# Fitting a nanobody to a bacterial DUF2249 protein

How can a binder cover an oily surface while accommodating the charges around it? This site on a bacterial DUF2249 domain-containing protein posed that problem: its helices and loops presented methionine, proline and other nonpolar side chains alongside glutamate and arginine.

Target sequence: MAFLDNRGLEPPEPMMRVLEALARLGPEEELEVLNDRRPLFLYPILEERGYVHETTENPDGTVRIRIRRRQG

Starting nanobody (VHH): QVKLQESGGGLVQPGGSLRLSCASSVPISTIFVMGWYRQAPGKQRELVAGILNTGSKLYADSVKGRFTISRDDAKNTVFLQMNSLTTEDTAVYYCNAVQEKPQGPDNYWGQGTQVTVSS

Predicted starting complex, target first:
């Protein structure tokens, strides 16, 4: 499992860092991302590129996104 | 390098409309995502709207139904139609382009265009 902490960064940097991490992600590997807010731009990109994602919101308003390749 | 030039800002009364343009120095078909952001004095820069190279569009909740993003590939230009403006829309509006490259993504900002909504 790979992890990316995007808190405190200004857009579009959180999205760019996720895209870079996904390019290196193994086919069975999961990426977990911690963001200040829901990454609205990221969701359609993930779906277009064959990833599935699940977002959970923390009590402090930050969000955790788990990303992996779609299983056939 | 990608150079972006915004235009179309100005002073408008509440309820009015403006159309912003962002001209790109390179074909926008080669740009992964273009977005409009805005920054009011004393606030953080926030996403307003975006358009992917696939044509998919995204809007912040605060502008849904009032703003429309579009692109014209022949003119290398992205537009933001802003209707039903309120004083809360007053900000400098910035265009951003994200390019994917083999070594990783890069992004580029325009200089910004001022939008002032005032009685």
């Amino acid at each position: 499992m790979a992890f990316l902490d995007n808190r405190g960064l200004e857009p579009p940097e959180p999205m760019m860092r996720v895209l870079e991490a996904l390019a290196r992600l193994g086919p069975e590997e999961e990426l977990e991302v911690l963001n200040d807010r829901r990454p609205l731009f990221l969701y359609p990109i993930l779906e277009e590129r064959g990833y599935v994602h699940e977002t959970t919101e923390n009590p402090d308003g930050t969000v955790r996104i788990r990303i992996r390749r779609r299983q056939g | 390098q990608v150079k972006l030039q915004e235009s179309g800002g100005g002073l408008v009364q509440p309820g009015g409309s403006l159309r912003l343009s962002c001209a790109s120095s390179v074909p926008i078909s080669t740009i992964f995502v273009m977005g409009w952001y805005r920054q009011a004095p004393g606030k953080q820069r926030e996403l307003v709207a975006g358009i992917l190279n696939t044509g998919s569009k995204l809007y912040a909740d605060s502008v849904k139904g009032r703003f429309t993003i579009s692109r014209d590939d022949a003119k290398n230009t992205v537009f933001l139609q802003m209707n039903s403006l309120t004083t809360e829309d007053t900000a400098v509006y910035y265009c951003n382009a994200v390019q994917e490259k083999p070594q990783g993504p890069d992004n580029y900002w325009g200089q910004g265009t001022q939008v002032t909504v005032s009685s």

Every structure and every effect on binding described here was computed, not measured. Numbering is sequential along each chain, rather than by an antibody scheme.

The nanobody met the site with its framework and its binding loops, CDR1, CDR2 and CDR3. Each candidate was made by mutating the current lead, the best nanobody so far, and its mutations were kept only if it replaced that lead.

## CDR2 and the base of CDR3

The first candidate changed isoleucine 51 to serine and asparagine 96 to proline. Ile51 had grazed target Phe41, and Asn96 had rested against target Pro12. The calculation strongly disfavored the pair and gave no reliable binding pose. Proline may have distorted the backbone, or serine weakened the nanobody's core.

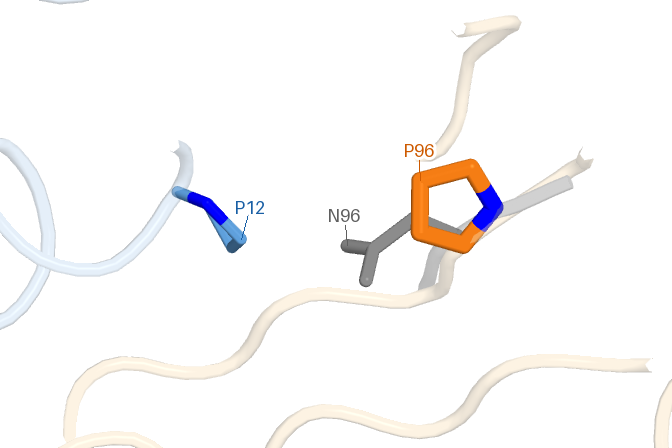
Asparagine 96 to proline near target Pro12, overlaid on the earlier pose, with the old side chain gray, the new orange and the target blue. Each close-up shows one of several predicted models, with close polar atoms joined by dashes; some don't hold up in repeat predictions, and the text doesn't count them.

Next came threonine 54 to serine and serine 56 to arginine. Thr54 had lain against target Glu48, while Ser56 had no regular partner. The modelled interface improved, and this became the current lead. Ser54 hydrogen-bonded to Glu48, and Arg56 met target Pro44 and formed a salt bridge with target Glu47. These polar contacts probably suited the acidic edge, outweighing the separation of binder Leu58 from target Leu40.

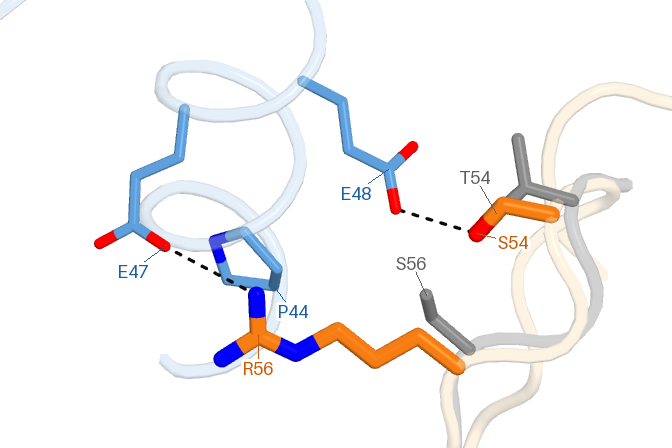
Serine 56 to arginine and threonine 54 to serine, with target Pro44, Glu47 and Glu48.

Leucine 52 to tyrosine, serine 54 to threonine, leucine 58 to tyrosine and tyrosine 59 to leucine were tried together. On the target, Leu52 had covered Pro44 and Ile45, Ser54 had bonded to Glu48, Leu58 had covered Phe41 and Pro44, and Tyr59 had brushed Leu40. The set was predicted to be highly deleterious. No dependable pose emerged, perhaps because the new rings crowded the surface.

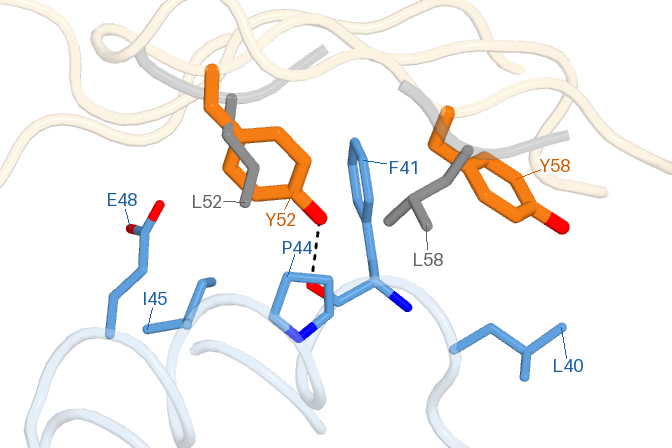
Leucines 52 and 58 to tyrosine, near target Phe41, Pro44 and Ile45.

## CDR1 and CDR3 against the helices

Phenylalanine 32 to leucine accompanied glutamine 103 to glycine, glycine 104 to isoleucine and proline 105 to alanine. Phe32 had contacted target Leu19, Ile45 and Arg49, and Pro105 target Met16; the others lacked steady partners. Favored by the calculation, this candidate became the current lead. Leu32 kept only Ile45 and positions 103 and 104 skimmed the surface, but Ala105 lay against target Met16 and Glu20, hydrogen-bonding to the latter through its backbone. Removing proline frees a backbone NH, a plausible contribution that was not isolated.

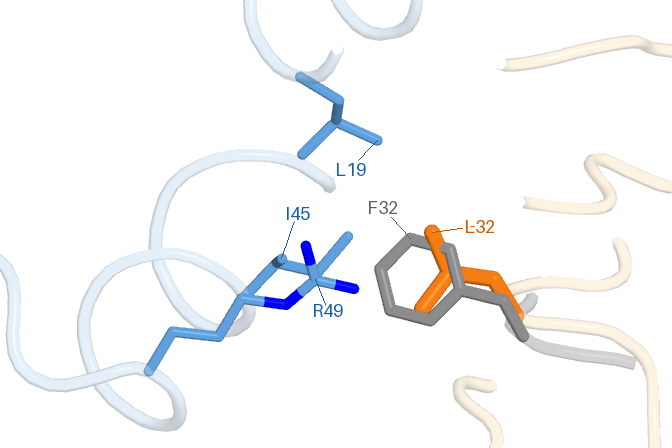
Phenylalanine 32 to leucine, with target Leu19, Ile45 and Arg49.

Another candidate combined serine 54 to leucine, asparagine 96 to phenylalanine, glutamate 100 to glutamine and asparagine 107 to tyrosine. Ser54 had bonded to target Glu48 and Glu100 had paired with target Arg49; both asparagines had touched target Pro12, and Asn107 also Met16. The modelled interface deteriorated sharply. Phe96 reached target Phe41 and Tyr107 bonded to target Glu13, but positions 54 and 100 lost their polar bonds, and binder Val98 left target Pro12 and Met15. The gains apparently could not repay these losses.

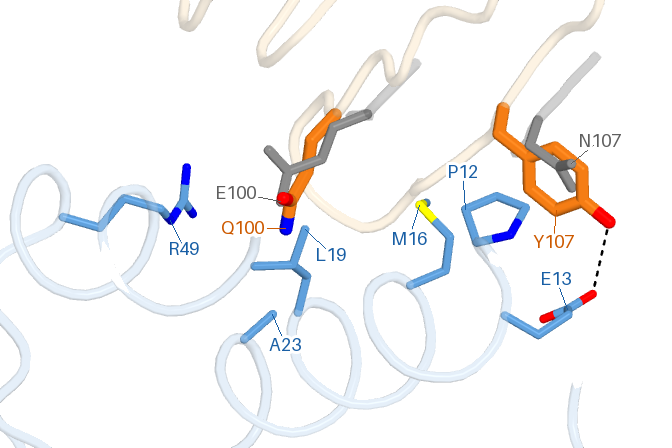
Asparagine 107 to tyrosine and glutamate 100 to glutamine, near target Pro12, Glu13, Met16 and Arg49.

Valine 33 to isoleucine, serine 54 to aspartate and glycine 103 to asparagine followed. Val33 had touched target Phe41, Ser54 had bonded to target Glu48, and Gly103 had grazed target Glu20 and Ala23. This combination was strongly disfavored by the calculation. Although Ile33 added target Met15 and Ile45, and Asn103 made a backbone hydrogen bond with target Arg24, binder Leu52 lost Ile45. Asp54 also placed negative charge beside Glu48, a likely source of repulsion.

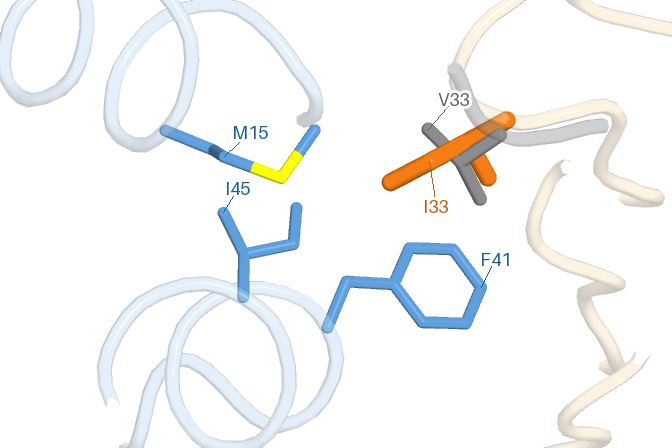
Valine 33 to isoleucine, with target Met15, Phe41 and Ile45.

Glutamate 100 to leucine was joined by glycine 103 to alanine and aspartate 106 to proline. Glu100 had formed the salt bridge to target Arg49, while the others had lightly touched target Glu20, Ala23 or Met16. The predicted effect was severely deleterious. Leu100 scarcely reached Arg49, and binder Ala105 lost its backbone bond to Glu20, possibly because the adjacent proline reshaped the loop.

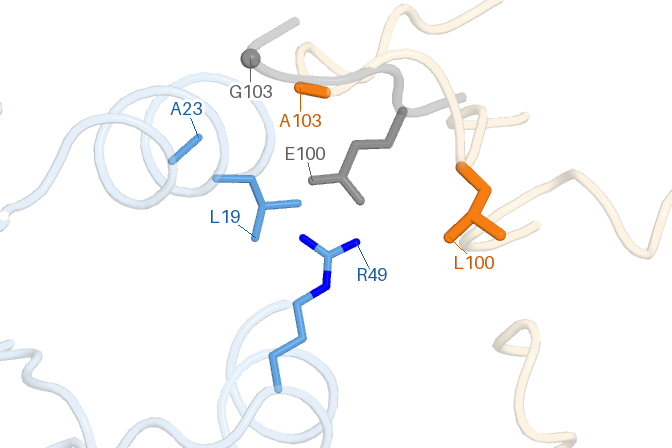
Glutamate 100 to leucine and glycine 103 to alanine, with target Leu19, Ala23 and Arg49.

## The patch around target Phe41

The next mutations were leucine 32 to isoleucine, leucine 52 to arginine, leucine 58 to methionine and tyrosine 59 to valine. Between them, the leucines had covered target Phe41, Pro44 and Ile45, with Tyr59 grazing target Leu40. The modelled interface deteriorated greatly. Arg52 gained a salt bridge to target Glu48, but neither it nor Met58 retained Pro44, suggesting that the charge pair could not replace nonpolar packing.

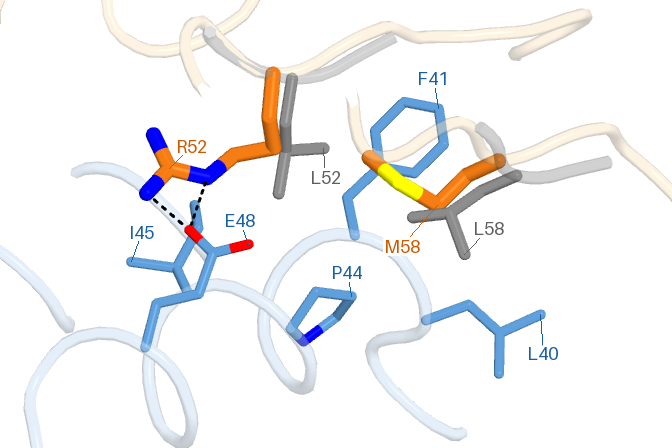
Leucine 52 to arginine and leucine 58 to methionine, near target Phe41, Pro44 and Glu48.

Leucine 58 to phenylalanine came with tyrosine 59 to tryptophan, asparagine 96 to serine and isoleucine 104 to valine. On the target, Leu58 had covered Phe41 and Pro44, Asn96 had met Pro12, and the others had brushed Leu40 and Glu20, respectively. The calculation heavily disfavored this candidate. Ser96 receded from Pro12 and binder Tyr37 gained Phe41, modest shifts that did not explain the outcome.

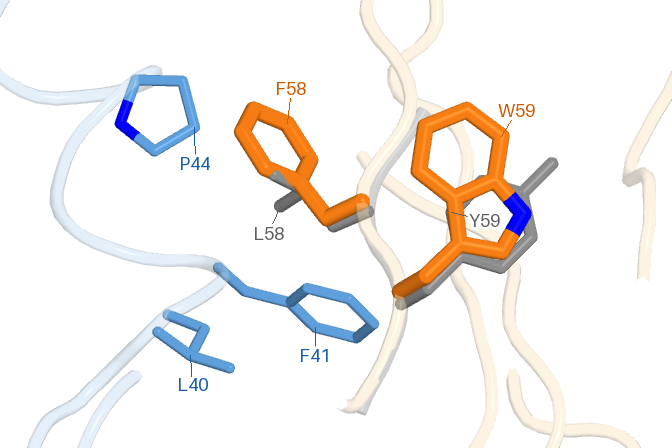
Leucine 58 to phenylalanine and tyrosine 59 to tryptophan, with target Leu40, Phe41 and Pro44.

Glycine 50 to tyrosine, leucine 58 to isoleucine, glycine 103 to serine and isoleucine 104 to leucine were then combined. Gly50 had skimmed target Phe41, which Leu58 covered; the other two had grazed target Glu20. A large deterioration of the modelled interface followed. Tyr50 settled on Phe41 while binder Val33 and Ile58 lost it, and binder Leu32 left target Ile45. The added ring may have displaced its neighbors.

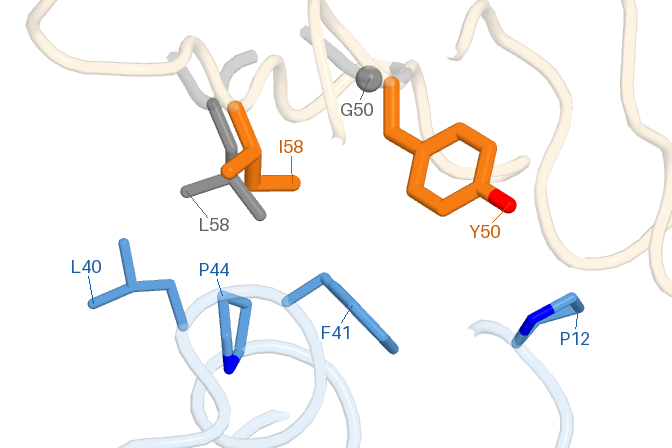
Leucine 58 to isoleucine and glycine 50 to tyrosine, near target Phe41 and Pro44.

Glycine 35 to asparagine and glycine 50 to alanine altered residues that had only just reached target Phe41. The pair was predicted to be deleterious. Ala50 contacted that ring and Asn35 found no partner, while binder Val33, Leu52 and Val98 lost target Phe41, Pro44 and Met15, respectively. The glycines probably allowed a closer approach.

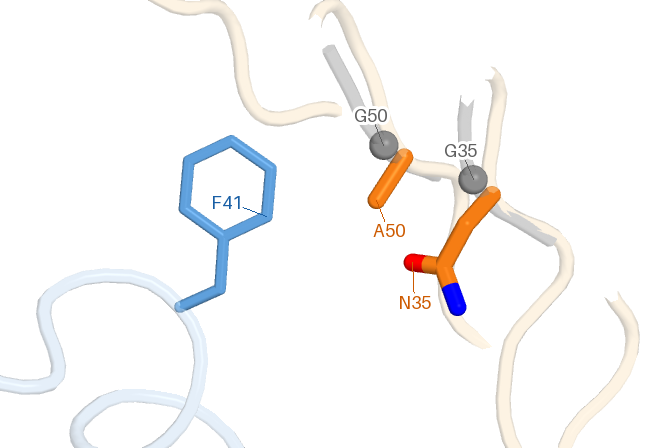
Glycine 50 to alanine and glycine 35 to asparagine, with target Phe41.

Serine 54 to tyrosine, leucine 58 to tryptophan and asparagine 107 to tyrosine came next. Their former target partners were, in turn, Glu48; Phe41 and Pro44; and Pro12 and Met16. The candidate was strongly disfavored by the calculation and could not be placed with confidence. Excess bulk was a possible cause.

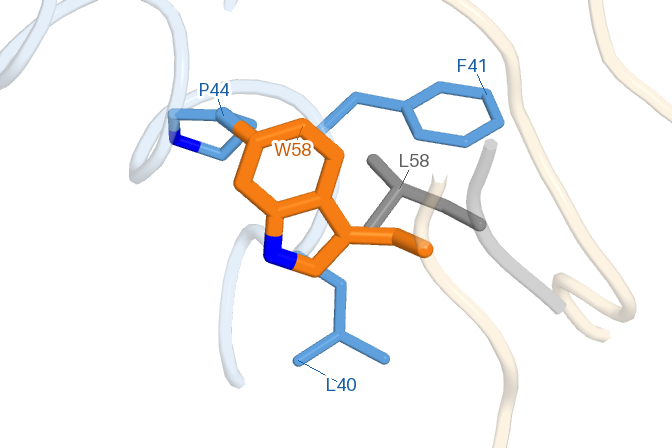
Leucine 58 to tryptophan, with target Leu40, Phe41 and Pro44.

## CDR3 near target Met15 and Leu19, and the CDR2 flank

Threonine 30 to serine, valine 33 to leucine, asparagine 53 to serine and glutamate 100 to leucine formed another candidate. Only Val33 and Glu100 had steady partners, target Phe41 and Arg49. The set was predicted to be neutral, and the current lead stayed. Leu33 shifted to target Met15, and Leu100 lay against target Leu19 and Arg49. Gains here and in the framework seemingly offset the lost salt bridge and lost packing at binder Asn96 and Val98.

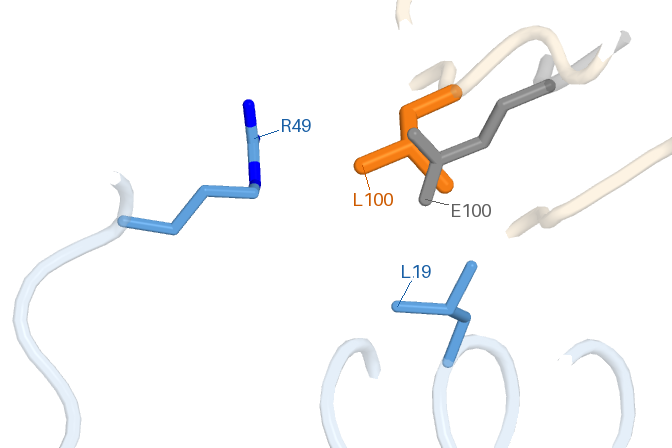
Glutamate 100 to leucine, with target Leu19 and Arg49.

Arginine 56 to asparagine was tested with valine 98 to phenylalanine, alanine 105 to threonine and asparagine 107 to isoleucine. Arg56 had rested on target Pro44, and the others had together covered target Pro12, Met15, Met16 and Glu20. The modelled interface became much poorer. Phe98 added target Met16 and Leu19, but Asn56 hardly reached Pro44, binder Asn96 lost Pro12, and Thr105 bonded to Glu20 without the former backbone interaction. The larger ring may have disturbed the surrounding fit.

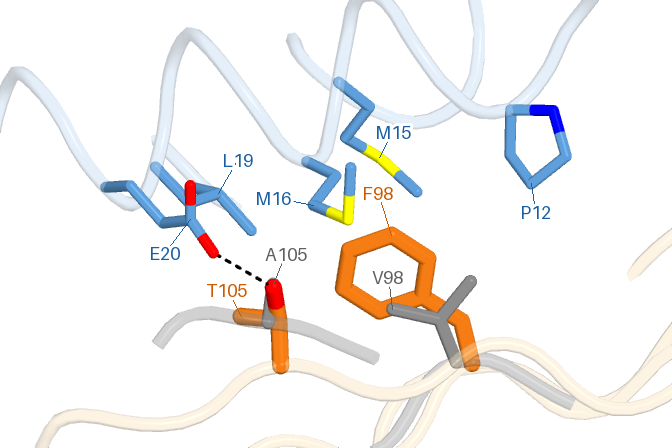
Valine 98 to phenylalanine and alanine 105 to threonine, near target Met15, Met16, Leu19 and Glu20.

Glutamine 99 to phenylalanine, glutamate 100 to tyrosine and proline 102 to arginine all lay in CDR3. Only Glu100 had a steady contact, its salt bridge to target Arg49. Predicted to be beneficial, these mutations entered the current lead. Tyr100 lay against target Leu19 and Arg49 and hydrogen-bonded to the Leu19 backbone; binder Val33 gained target Met15, and binder Leu58 regained target Leu40. Tyrosine's ring and hydroxyl plausibly suited this mixed surface, although Phe99 and Arg102, without steady contacts, could have helped indirectly.

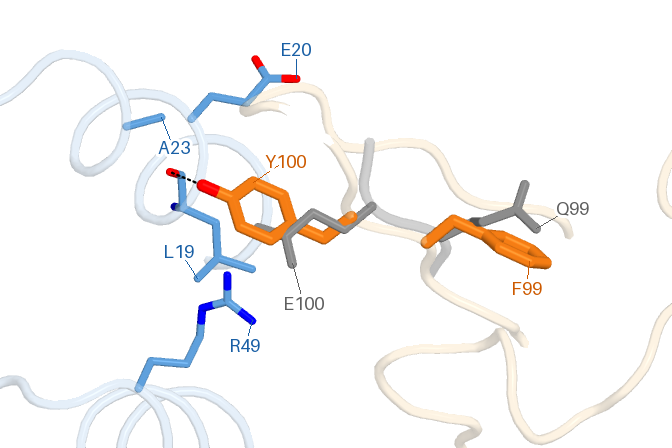
Glutamate 100 to tyrosine and glutamine 99 to phenylalanine, with target Leu19, Glu20, Ala23 and Arg49.

Serine 54 to alanine, leucine 58 to glycine and valine 98 to isoleucine followed. On the target, Ser54 had bonded to Glu48, Leu58 had covered Leu40, Phe41 and Pro44, and Val98 had met Pro12 and Met15. The calculation disfavored the change. Ala54 lacked the hydrogen bond, Gly58 made only glancing contact, and Ile98 kept only Pro12, which binder Asn96 and Asn107 both lost. Looser packing probably contributed.

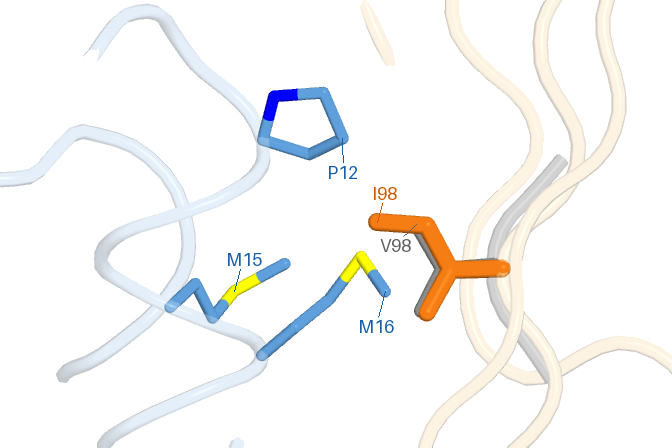
Valine 98 to isoleucine, with target Pro12, Met15 and Met16.

Leucine 58 to valine was combined with tyrosine 100 to asparagine, glycine 103 to serine and asparagine 107 to aspartate. On the target, Leu58 had covered the Phe41 patch, Tyr100 Leu19 and Arg49, and Asn107 Pro12 and Met16, while Gly103 had grazed Glu20 and Ala23. The modelled interface was about equally good, so the current lead remained. Val58 lost Pro44, and Asn100 lost the Leu19 backbone bond but hydrogen-bonded to Arg49, perhaps in compensation.

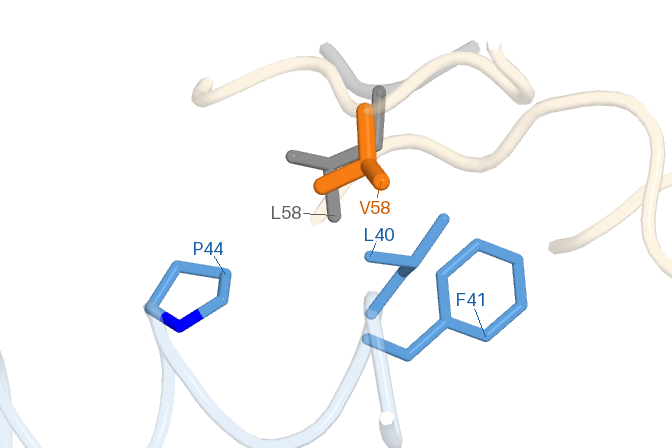
Leucine 58 to valine, with target Leu40, Phe41 and Pro44.

## The whole interface

The best design was the lead that introduced Tyr100. The calculation strongly favored it over the starting nanobody and predicted its interface confidently. It carried forward Leu32, Ser54, Arg56, Phe99, Tyr100, Arg102, Gly103, Ile104 and Ala105.

Final sequence: QVKLQESGGGLVQPGGSLRLSCASSVPISTILVMGWYRQAPGKQRELVAGILNSGRKLYADSVKGRFTISRDDAKNTVFLQMNSLTTEDTAVYYCNAVFYKRGIADNYWGQGTQVTVSS

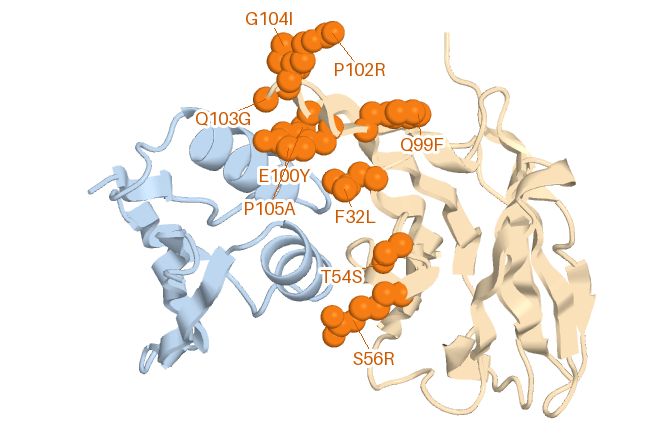
The final complex, with the target pale blue, the binder pale orange and side chains differing from the start as orange spheres.

The predictions favored a nonpolar center of moderately sized side chains. Binder Leu32, Val33, Leu47, Leu52 and Leu58 covered target Leu40, Phe41, Pro44 and Ile45, with binder Gly35 and Gly50 apparently leaving room. Binder Tyr37, Asn96, Val98, Asn107 and Trp109 covered target Pro11, Pro12, Met15 and Met16.

At the rim, they favored a small hydrogen-bond donor at binder position 54 for target Glu48, arginine at 56 for target Pro44 and Glu47, tyrosine at 100 for target Leu19 and Arg49, and an available backbone at 105 for target Glu20.

They disfavored combinations that crowded the Phe41 patch with aromatic rings, removed the side chain at 58, put negative charge beside target Glu48, or introduced proline at binder positions 96 or 106. Because the mutations always came in groups, these preferences at individual positions remained inferences.